# Design review: a minibinder against a bacterial HNH endonuclease

Target, the HNH endonuclease: MDEEWSDDELRAAVHAYVEMQRNERTGTPFTKKSFYTRLSKQFGRSEKSFEFRMQNISYVLSVLGRDWITGLKPMRNVGAKNAAKIEAIFTELEGRKAVPVAAFEIDAHEAKKRRLARPTGTRKPSSTTAEITQHQRDPAVKAWVMQQATGNCECCNQPAPFNGADGSPFLEVHHVRHLADGGSDTVENAVALCPNCHRELHYGQGAKALVSSLYDRVGRLVRE

Starting minibinder, 63 residues: QFELPDGKDTEYLDSLMMKAGDAKDPKKRAYYLEQAYEVAKKLGQEETAEYLREMLEEIRAKQ

In silico complex, binder last:
Amino acid sequence: MDEEWSDDELRAAVHAYVEMQRNERTGTPFTKKSFYTRLSKQFGRSEKSFEFRMQNISYVLSVLGRDWITGLKPMRNVGAKNAAKIEAIFTELEGRKAVPVAAFEIDAHEAKKRRLARPTGTRKPSSTTAEITQHQRDPAVKAWVMQQATGNCECCNQPAPFNGADGSPFLEVHHVRHLADGGSDTVENAVALCPNCHRELHYGQGAKALVSSLYDRVGRLVRE
Amino acid sequence: QFELPDGKDTEYLDSLMMKAGDAKDPKKRAYYLEQAYEVAKKLGQEETAEYLREMLEEIRAKQ
Repeated sequence: MDEEWSDDELRAAVHAYVEMQRNERTGTPFTKKSFYTRLSKQFGRSEKSFEFRMQNISYVLSVLGRDWITGLKPMRNVGAKNAAKIEAIFTELEGRKAVPVAAFEIDAHEAKKRRLARPTGTRKPSSTTAEITQHQRDPAVKAWVMQQATGNCECCNQPAPFNGADGSPFLEVHHVRHLADGGSDTVENAVALCPNCHRELHYGQGAKALVSSLYDRVGRLVRE
Repeated sequence: QFELPDGKDTEYLDSLMMKAGDAKDPKKRAYYLEQAYEVAKKLGQEETAEYLREMLEEIRAKQ
């Protein structure tokens, strides 16, 4: 009751979150309350406590630059310890092992709000080896999308900010539905972006609205 | 004299919010929400504090 949330409770919350995400993506009708009711009955915590935790999961995803469920606005009470556990559960579900990113970013974000003395840092930082899952991509999809862009960002319509070492305009292919979230590697899901727009679609405050505008402006795109 | 955010303070906020969520008695819920609100303000979590303030107002409006 006043005990720390168990790994089983957090895992069940993340699994429910992923199922709700799938339902939202596929248009399968559901209510968030029905998930909270099941979890509440299973673990004995209130539906409101599970709702808070779902908003904490949204926060972790937002820190990682990933999509989160509409209506479950990110809430920062989760802190770095539980955020690391939530991220670990996601990486396990996705068949990956990774260094915790969310805890680091949360600690940096909170530290930024205060005046900092100049830190000494670390001259020889330790290292950790991690496996990274990268989705295989079709070079023809990238090449075709880059050709359609004609050297301009397909989000802001400005020329690429610089040329790469090979002399070509520097643009990056972005999958509008992220590959990590099950998006396809097709021309119907890919755009060529400048680095600023690319980062904005992952991390920007208005990213969801910007994604919607891409679907309206780039005719080949098909929502998945 | 700048101090980095204390992870224990955020964990304390999280614990208070979970206790508020689990409280059945409106007076206990308000008690935990008031404490959570003050901690959220101390931590600079203005969005969290505003959400907690709204919950407190909802409880007080029913009295």

The starting site centered on target F52 and M75, a hydrophobic patch bordered by polar and basic residues. The binder's first helix laid M17 and M18 against F52, while its D14 paired with target R53 and its D22 hydrogen-bonded to target S46 and S49. Binder Q45, in a loop, held the backbone of target R76 and N77, and binder Y51 and M55 covered the patch from the third helix.

All structures and outcomes here were computed by comparing predicted interfaces; none was measured.

## Trial 1: T10S and Y51Q

T10S with Y51Q was predicted to be tolerated, leaving the starting design as the incumbent. In the first helix, serine only grazed target N77, where threonine had rested. In the third, glutamine kept the tyrosine's contact with target M75 but lost F52. Neither original side chain appeared essential in this pose.

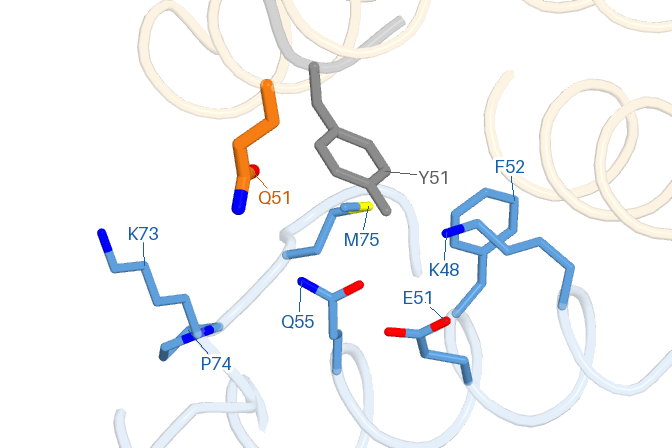
Y51Q beside target F52, Q55 and M75, with the old side chain gray, the new one orange and target residues blue. Throughout, dashed lines are the polar contacts of just the one model drawn; only those that persist from model to model count as bonds in the text.

## Trial 2: F2Y and E46M

Predicted binding was essentially unchanged by F2Y and E46M, and neither was kept. Binder position 2 went from no stable contact to brushing target A111, while position 46 stayed at the fringe of target R76. Both probably lay too far out to matter.

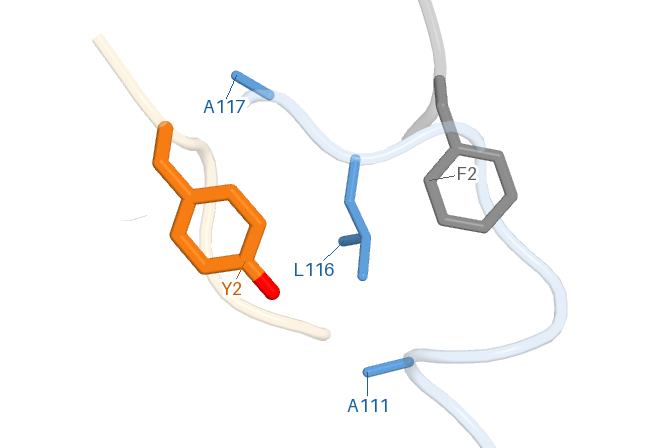
F2Y near target A111, L116 and A117, with the old binder overlaid on the new pose.

## Trial 3: T10G, Q45W and T48S

Together, T10G, Q45W and T48S were predicted to strengthen binding, and this design became the incumbent. The pose shifted. Binder G10 left target N77 and made a backbone hydrogen bond to target E110, while binder E11 gained hydrogen bonds to the backbone of target A80 and K81. The tryptophan lay against target R76 and H109, giving up the glutamine's hydrogen bonds, and binder S48 remained peripheral. Removing the side chain at position 10 may have let the helix settle differently, but no replacement was tested alone.

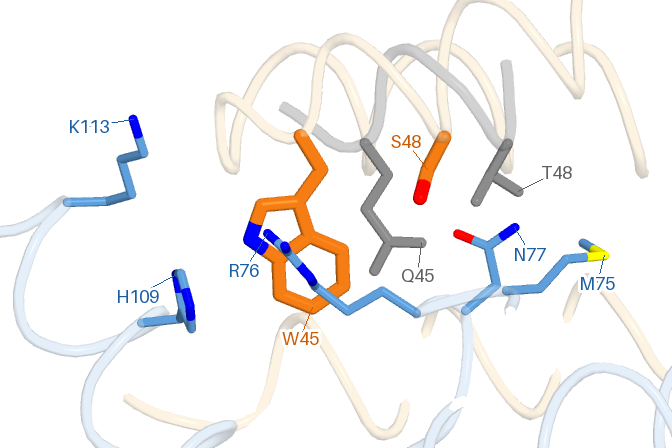
Q45W and T48S with target M75, R76, N77 and H109.

## Trial 4: S15A, S48I and Y51F

The variant carrying S15A, S48I and Y51F was predicted to bind worse and was dropped. Binder position 15 stayed out of contact. Isoleucine reached target M75 and N77, while phenylalanine met target F52 but lacked the hydroxyl that had bonded to target Q55. The pose moved, and binder E11 and D14 lost backbone partners at target A80 and G79. The added hydrophobic contact apparently did not repay these polar losses.

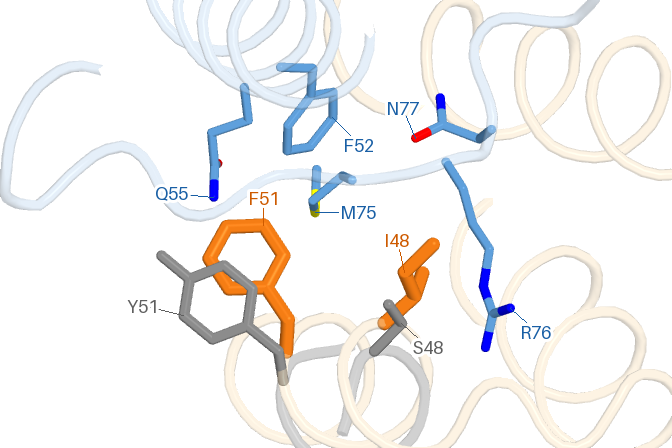
Y51F and S48I near target F52, Q55, M75 and N77, with the old binder overlaid on the new pose.

## Trial 5: P5F and M55Q

P5F and M55Q brought a predicted gain, and both entered the incumbent. Proline in the binder's N-terminal loop had made no lasting contact, whereas phenylalanine nestled against target D107, E110 and A111. A ring can cover both an alanine and the carbon stems of acidic side chains. Binder position 55 traded contact with target F52 for a hydrogen bond to target K48, so either replacement could have contributed.

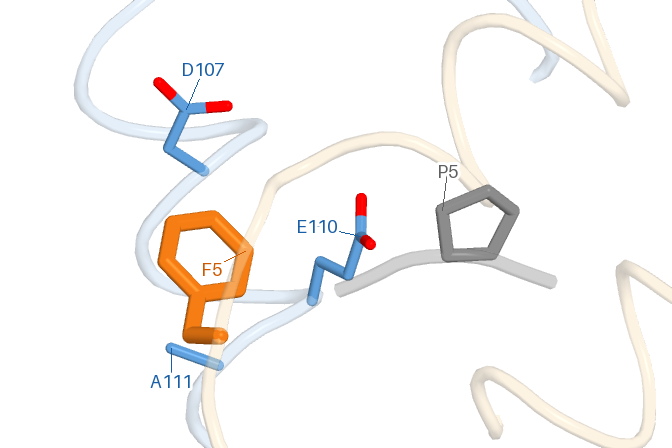
P5F with target D107, E110 and A111, the old binder overlaid on the new pose.

## Trial 6: Q1Y and E3W

Q1Y with E3W was predicted to weaken binding, so the incumbent stood. Binder E3 had formed a salt bridge with target R114 and a main-chain hydrogen bond with target R115, which binder Q1 only skimmed. Neither aromatic replacement engaged the target. Losing the glutamate's interactions was the likelier cost.

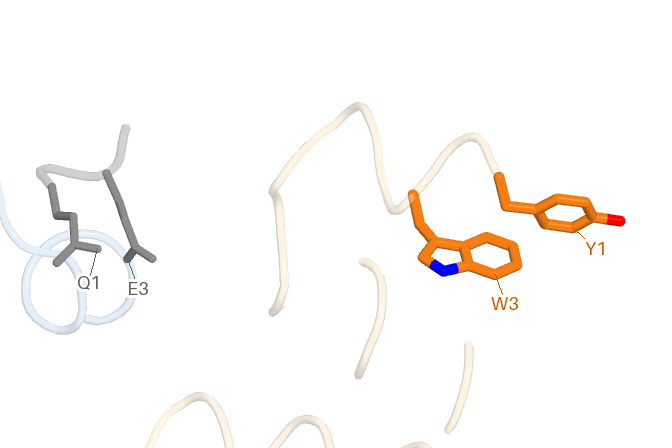
E3W and Q1Y, with the old binder overlaid on the new pose and no target residue near enough to draw.

## Trial 7: E3W and L43Y

Pairing E3W with L43Y also gave a predicted loss. Tryptophan again forfeited the links to target R114 and R115. In the binder's second helix, tyrosine exchanged the leucine's contact with target E110 for contact and a backbone hydrogen bond with target K113. The repeated loss pointed toward E3W without clearing L43Y.

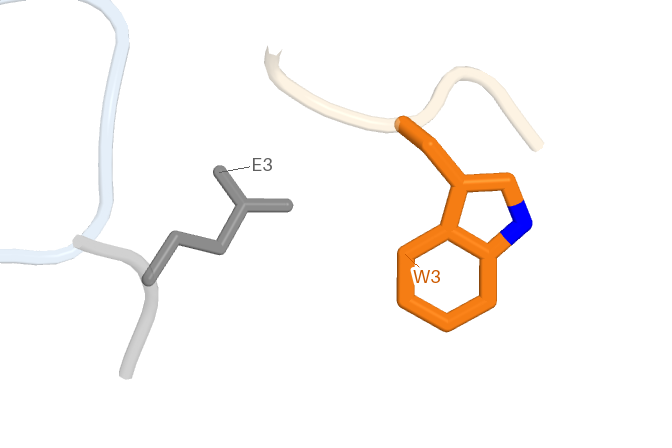
E3W, with the old binder overlaid on the new pose and no target residue within drawing range.

## Trial 8: K8F and S48D

K8F and S48D were predicted to be damaging and were not retained. Binder position 8 lost a faint contact with target E110. The aspartate looked well matched, forming a salt bridge with target R76 and bonding to its backbone, but binder E11 let go of target G79, A80 and K81. An attractive local charge pair may have come at the expense of the first helix's placement.

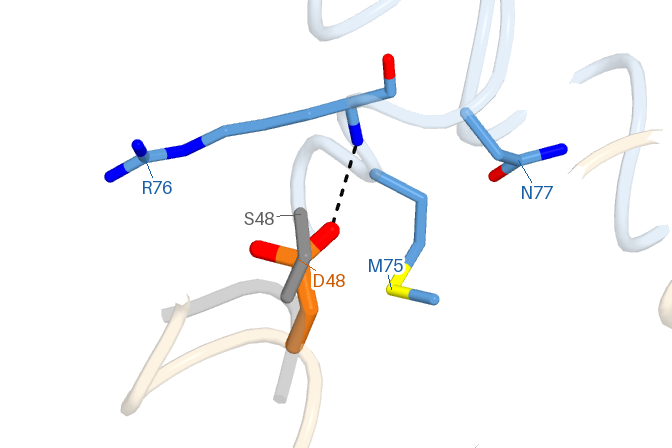
S48D beside target M75, R76 and N77.

## Trial 9: L43Y and Y51W

A large predicted loss followed L43Y and Y51W. Binder Y43 left target E110 and scarcely reached K113. Tryptophan covered the same target residues as Y51 had (F52, Q55 and M75) but made no hydrogen bond to target Q55. The binder's own Q55 also lost its bond to target K48, suggesting that the larger ring fitted poorly among these polar contacts.

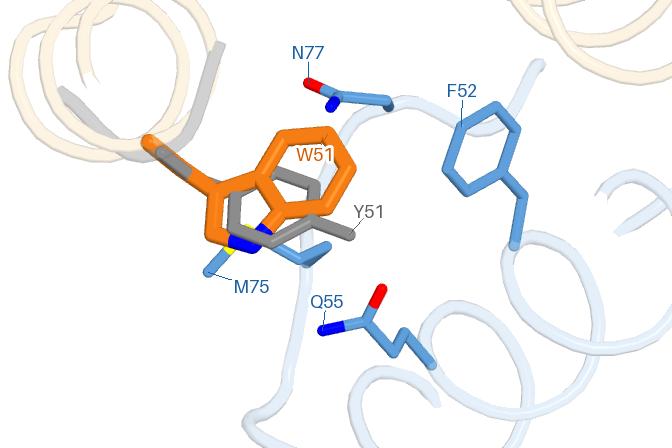
Y51W with target F52, Q55, M75 and N77.

## Trial 10: S48R and Y51R

With S48R and Y51R, the design was predicted to bind far worse. It could not be placed reliably on the target, so its contacts were unknown. The replacements removed the ring covering target F52 and M75 and added positive charge at positions that had lain near target R76, making lost packing and repulsion plausible causes.

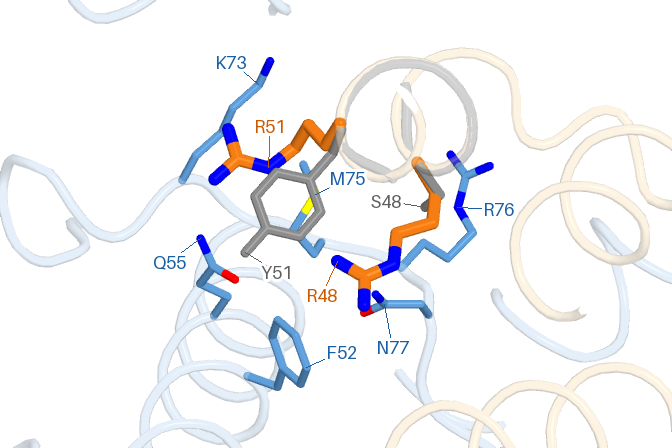
Y51R and S48R laid onto the earlier design's pose, near target F52, Q55, M75 and R76.

## Trial 11: G21W and W45D

G21W with W45D was predicted to weaken binding severely, and again no trustworthy pose emerged. In the incumbent, binder G21 made a backbone hydrogen bond to target S46, and binder W45 leaned on target R76. Tryptophan may have been too bulky where glycine brought the helix close, although the aspartate's share could not be separated.

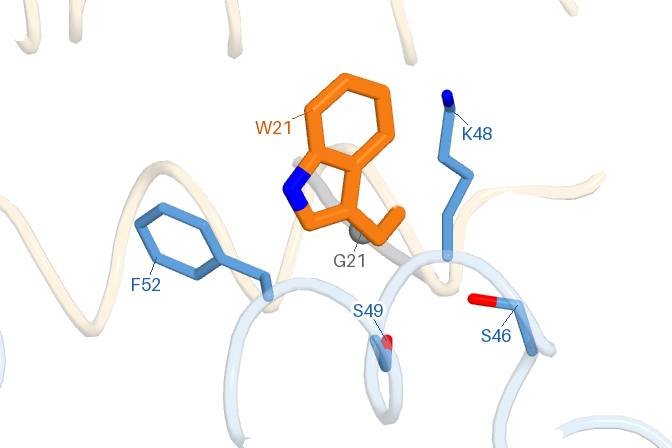
G21W with target S46, K48, S49 and F52.

## Trial 12: F5W, D14E and L33F

The combination of F5W, D14E and L33F was predicted to be highly damaging. Tryptophan lost the phenylalanine's seat on target D107, E110 and A111. Binder E14 preserved the salt bridge to target R53 and hydrogen bonds to G79 and N82, and binder F33 reached target F52 from the second helix. However, binder E11 detached from target G79 through K81. The losses at positions 5 and 11 seemed to outweigh the new contacts.

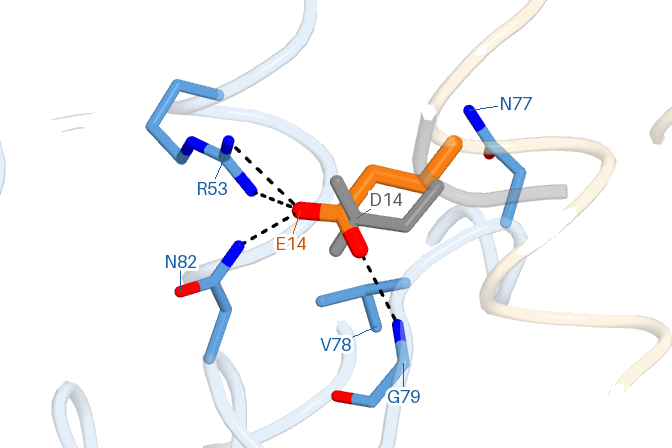
D14E among target R53, V78, G79 and N82.

## Trial 13: F5W and S48V

F5W and S48V produced a predicted loss. Tryptophan again found no stable partner, and valine, like serine, only brushed target M75 and R76. Binder E11 lost its bonds to the backbone of target A80 and K81. Aromatic character alone seemed insufficient at position 5.

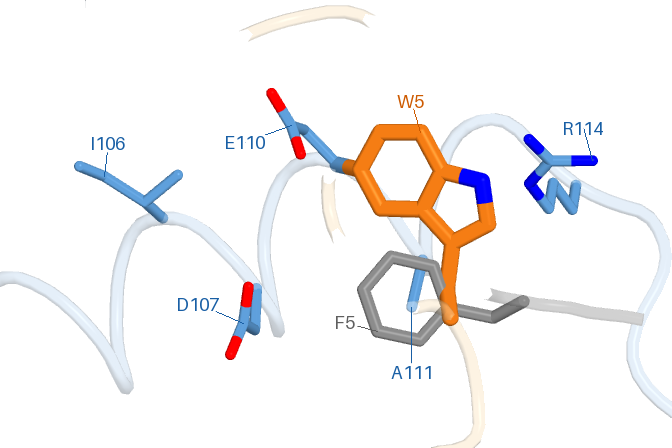
F5W near target D107, E110, A111 and R114.

## Trial 14: F5T and L52K

The design with F5T and L52K was predicted to bind worse, and the incumbent stayed. Threonine made none of the ring's contacts with target D107, E110 and A111. Lysine, at a previously uninvolved third-helix position, hydrogen-bonded to target N77, but binder E11 and D14 lost their bonds to the backbone of target G79 through K81. Threonine was probably too small to stand in for phenylalanine.

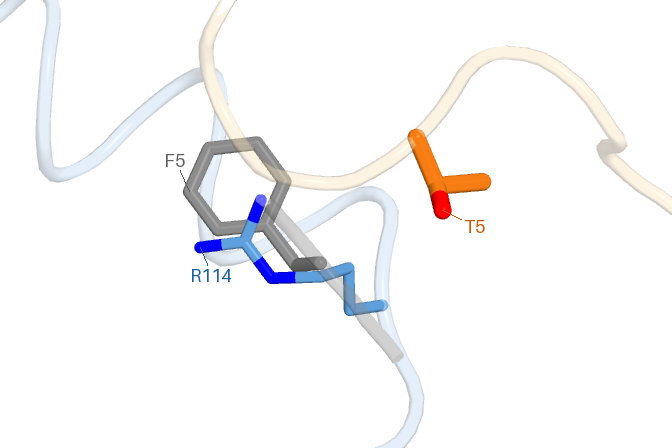
F5T near target R114, with the old binder overlaid on the new pose.

## Trial 15: K28E and W45Q

K28E and W45Q were predicted to be advantageous and were carried into the incumbent. The restored glutamine stayed against target R76 and recovered its hydrogen bonds to the backbone of R76 and N77, hinting that tryptophan had been a passenger in trial 3. Binder position 28, in the second helix, had no stable contact before or after. Its charge reversal might suit this basic site, but the contacts did not establish that.

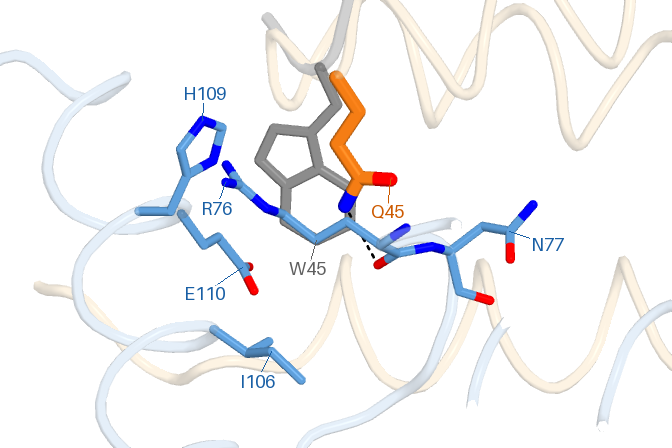
W45Q with target R76, N77 and H109.

## Trial 16: F5P, G10K and R29M

F5P, G10K and R29M led to a large predicted loss and were discarded. Proline only grazed target E110 and R114, and binder F2 came away from target R115, L116 and A117. Lysine replaced the glycine's backbone bond to target E110 with a salt bridge, while methionine kept the arginine's contact with target K48. The new charge pair apparently could not offset a loosened N-terminal loop.

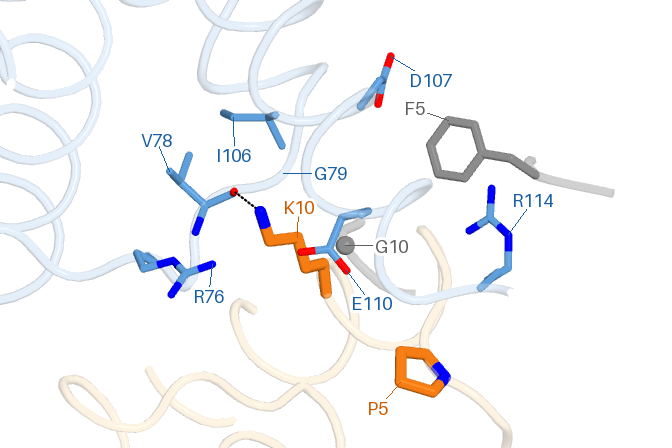
G10K and F5P near target I106, D107, E110 and R114.

## The final design: P5F, T10G, K28E, T48S and M55Q

The design from trial 15 was the best overall and was predicted to bind far better than the start, with a confidently modelled interface.

Final minibinder: QFELFDGKDGEYLDSLMMKAGDAKDPKERAYYLEQAYEVAKKLGQEESAEYLREQLEEIRAKQ

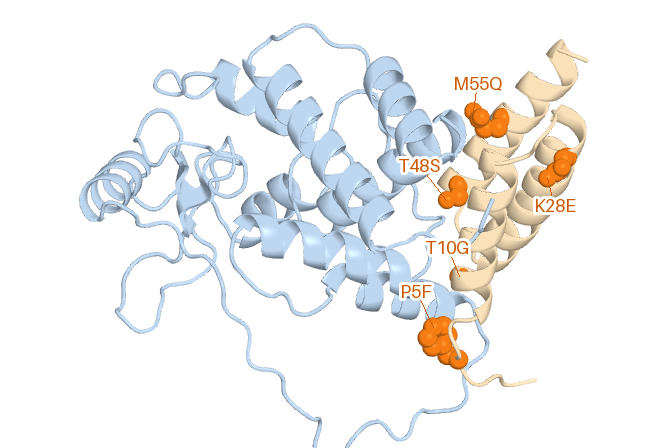
The whole final complex, with the target pale blue, the binder pale orange and side chains that differ from the start as orange spheres.

## What this target wants from a binder

The predictions favored a first helix combining hydrophobic and acidic side chains. Binder M17 covered target F52, and binder M18 met target W5. Binder D14 and D22 paired with target R53 and R45, while binder E11 held the backbone of target A80 and K81, a grip that slipped in several losing variants. Glycines at binder positions 10 and 21 offered backbone hydrogen bonds.

They also favored an N-terminal loop lying along target residues 107 to 117, with binder F2 in contact, an acid at position 3 for target R114, and phenylalanine at position 5. Elsewhere, the preferred binder had Q45 for the backbone of target R76 and N77, a small serine at 48, tyrosine at 51 over target F52 and M75, and glutamine at 55 facing target K48. Glutamine at 51 was tolerated in the starting pose.

The predictions disfavored tryptophan at binder positions 3, 5, 21 and 51, tyrosine at 43, and every replacement tried for S48. Because replacements always came in groups, these preferences remain inferences. Across the trials, new salt bridges and extra packing did not improve predicted binding when established contacts of binder F5 or E11 were lost.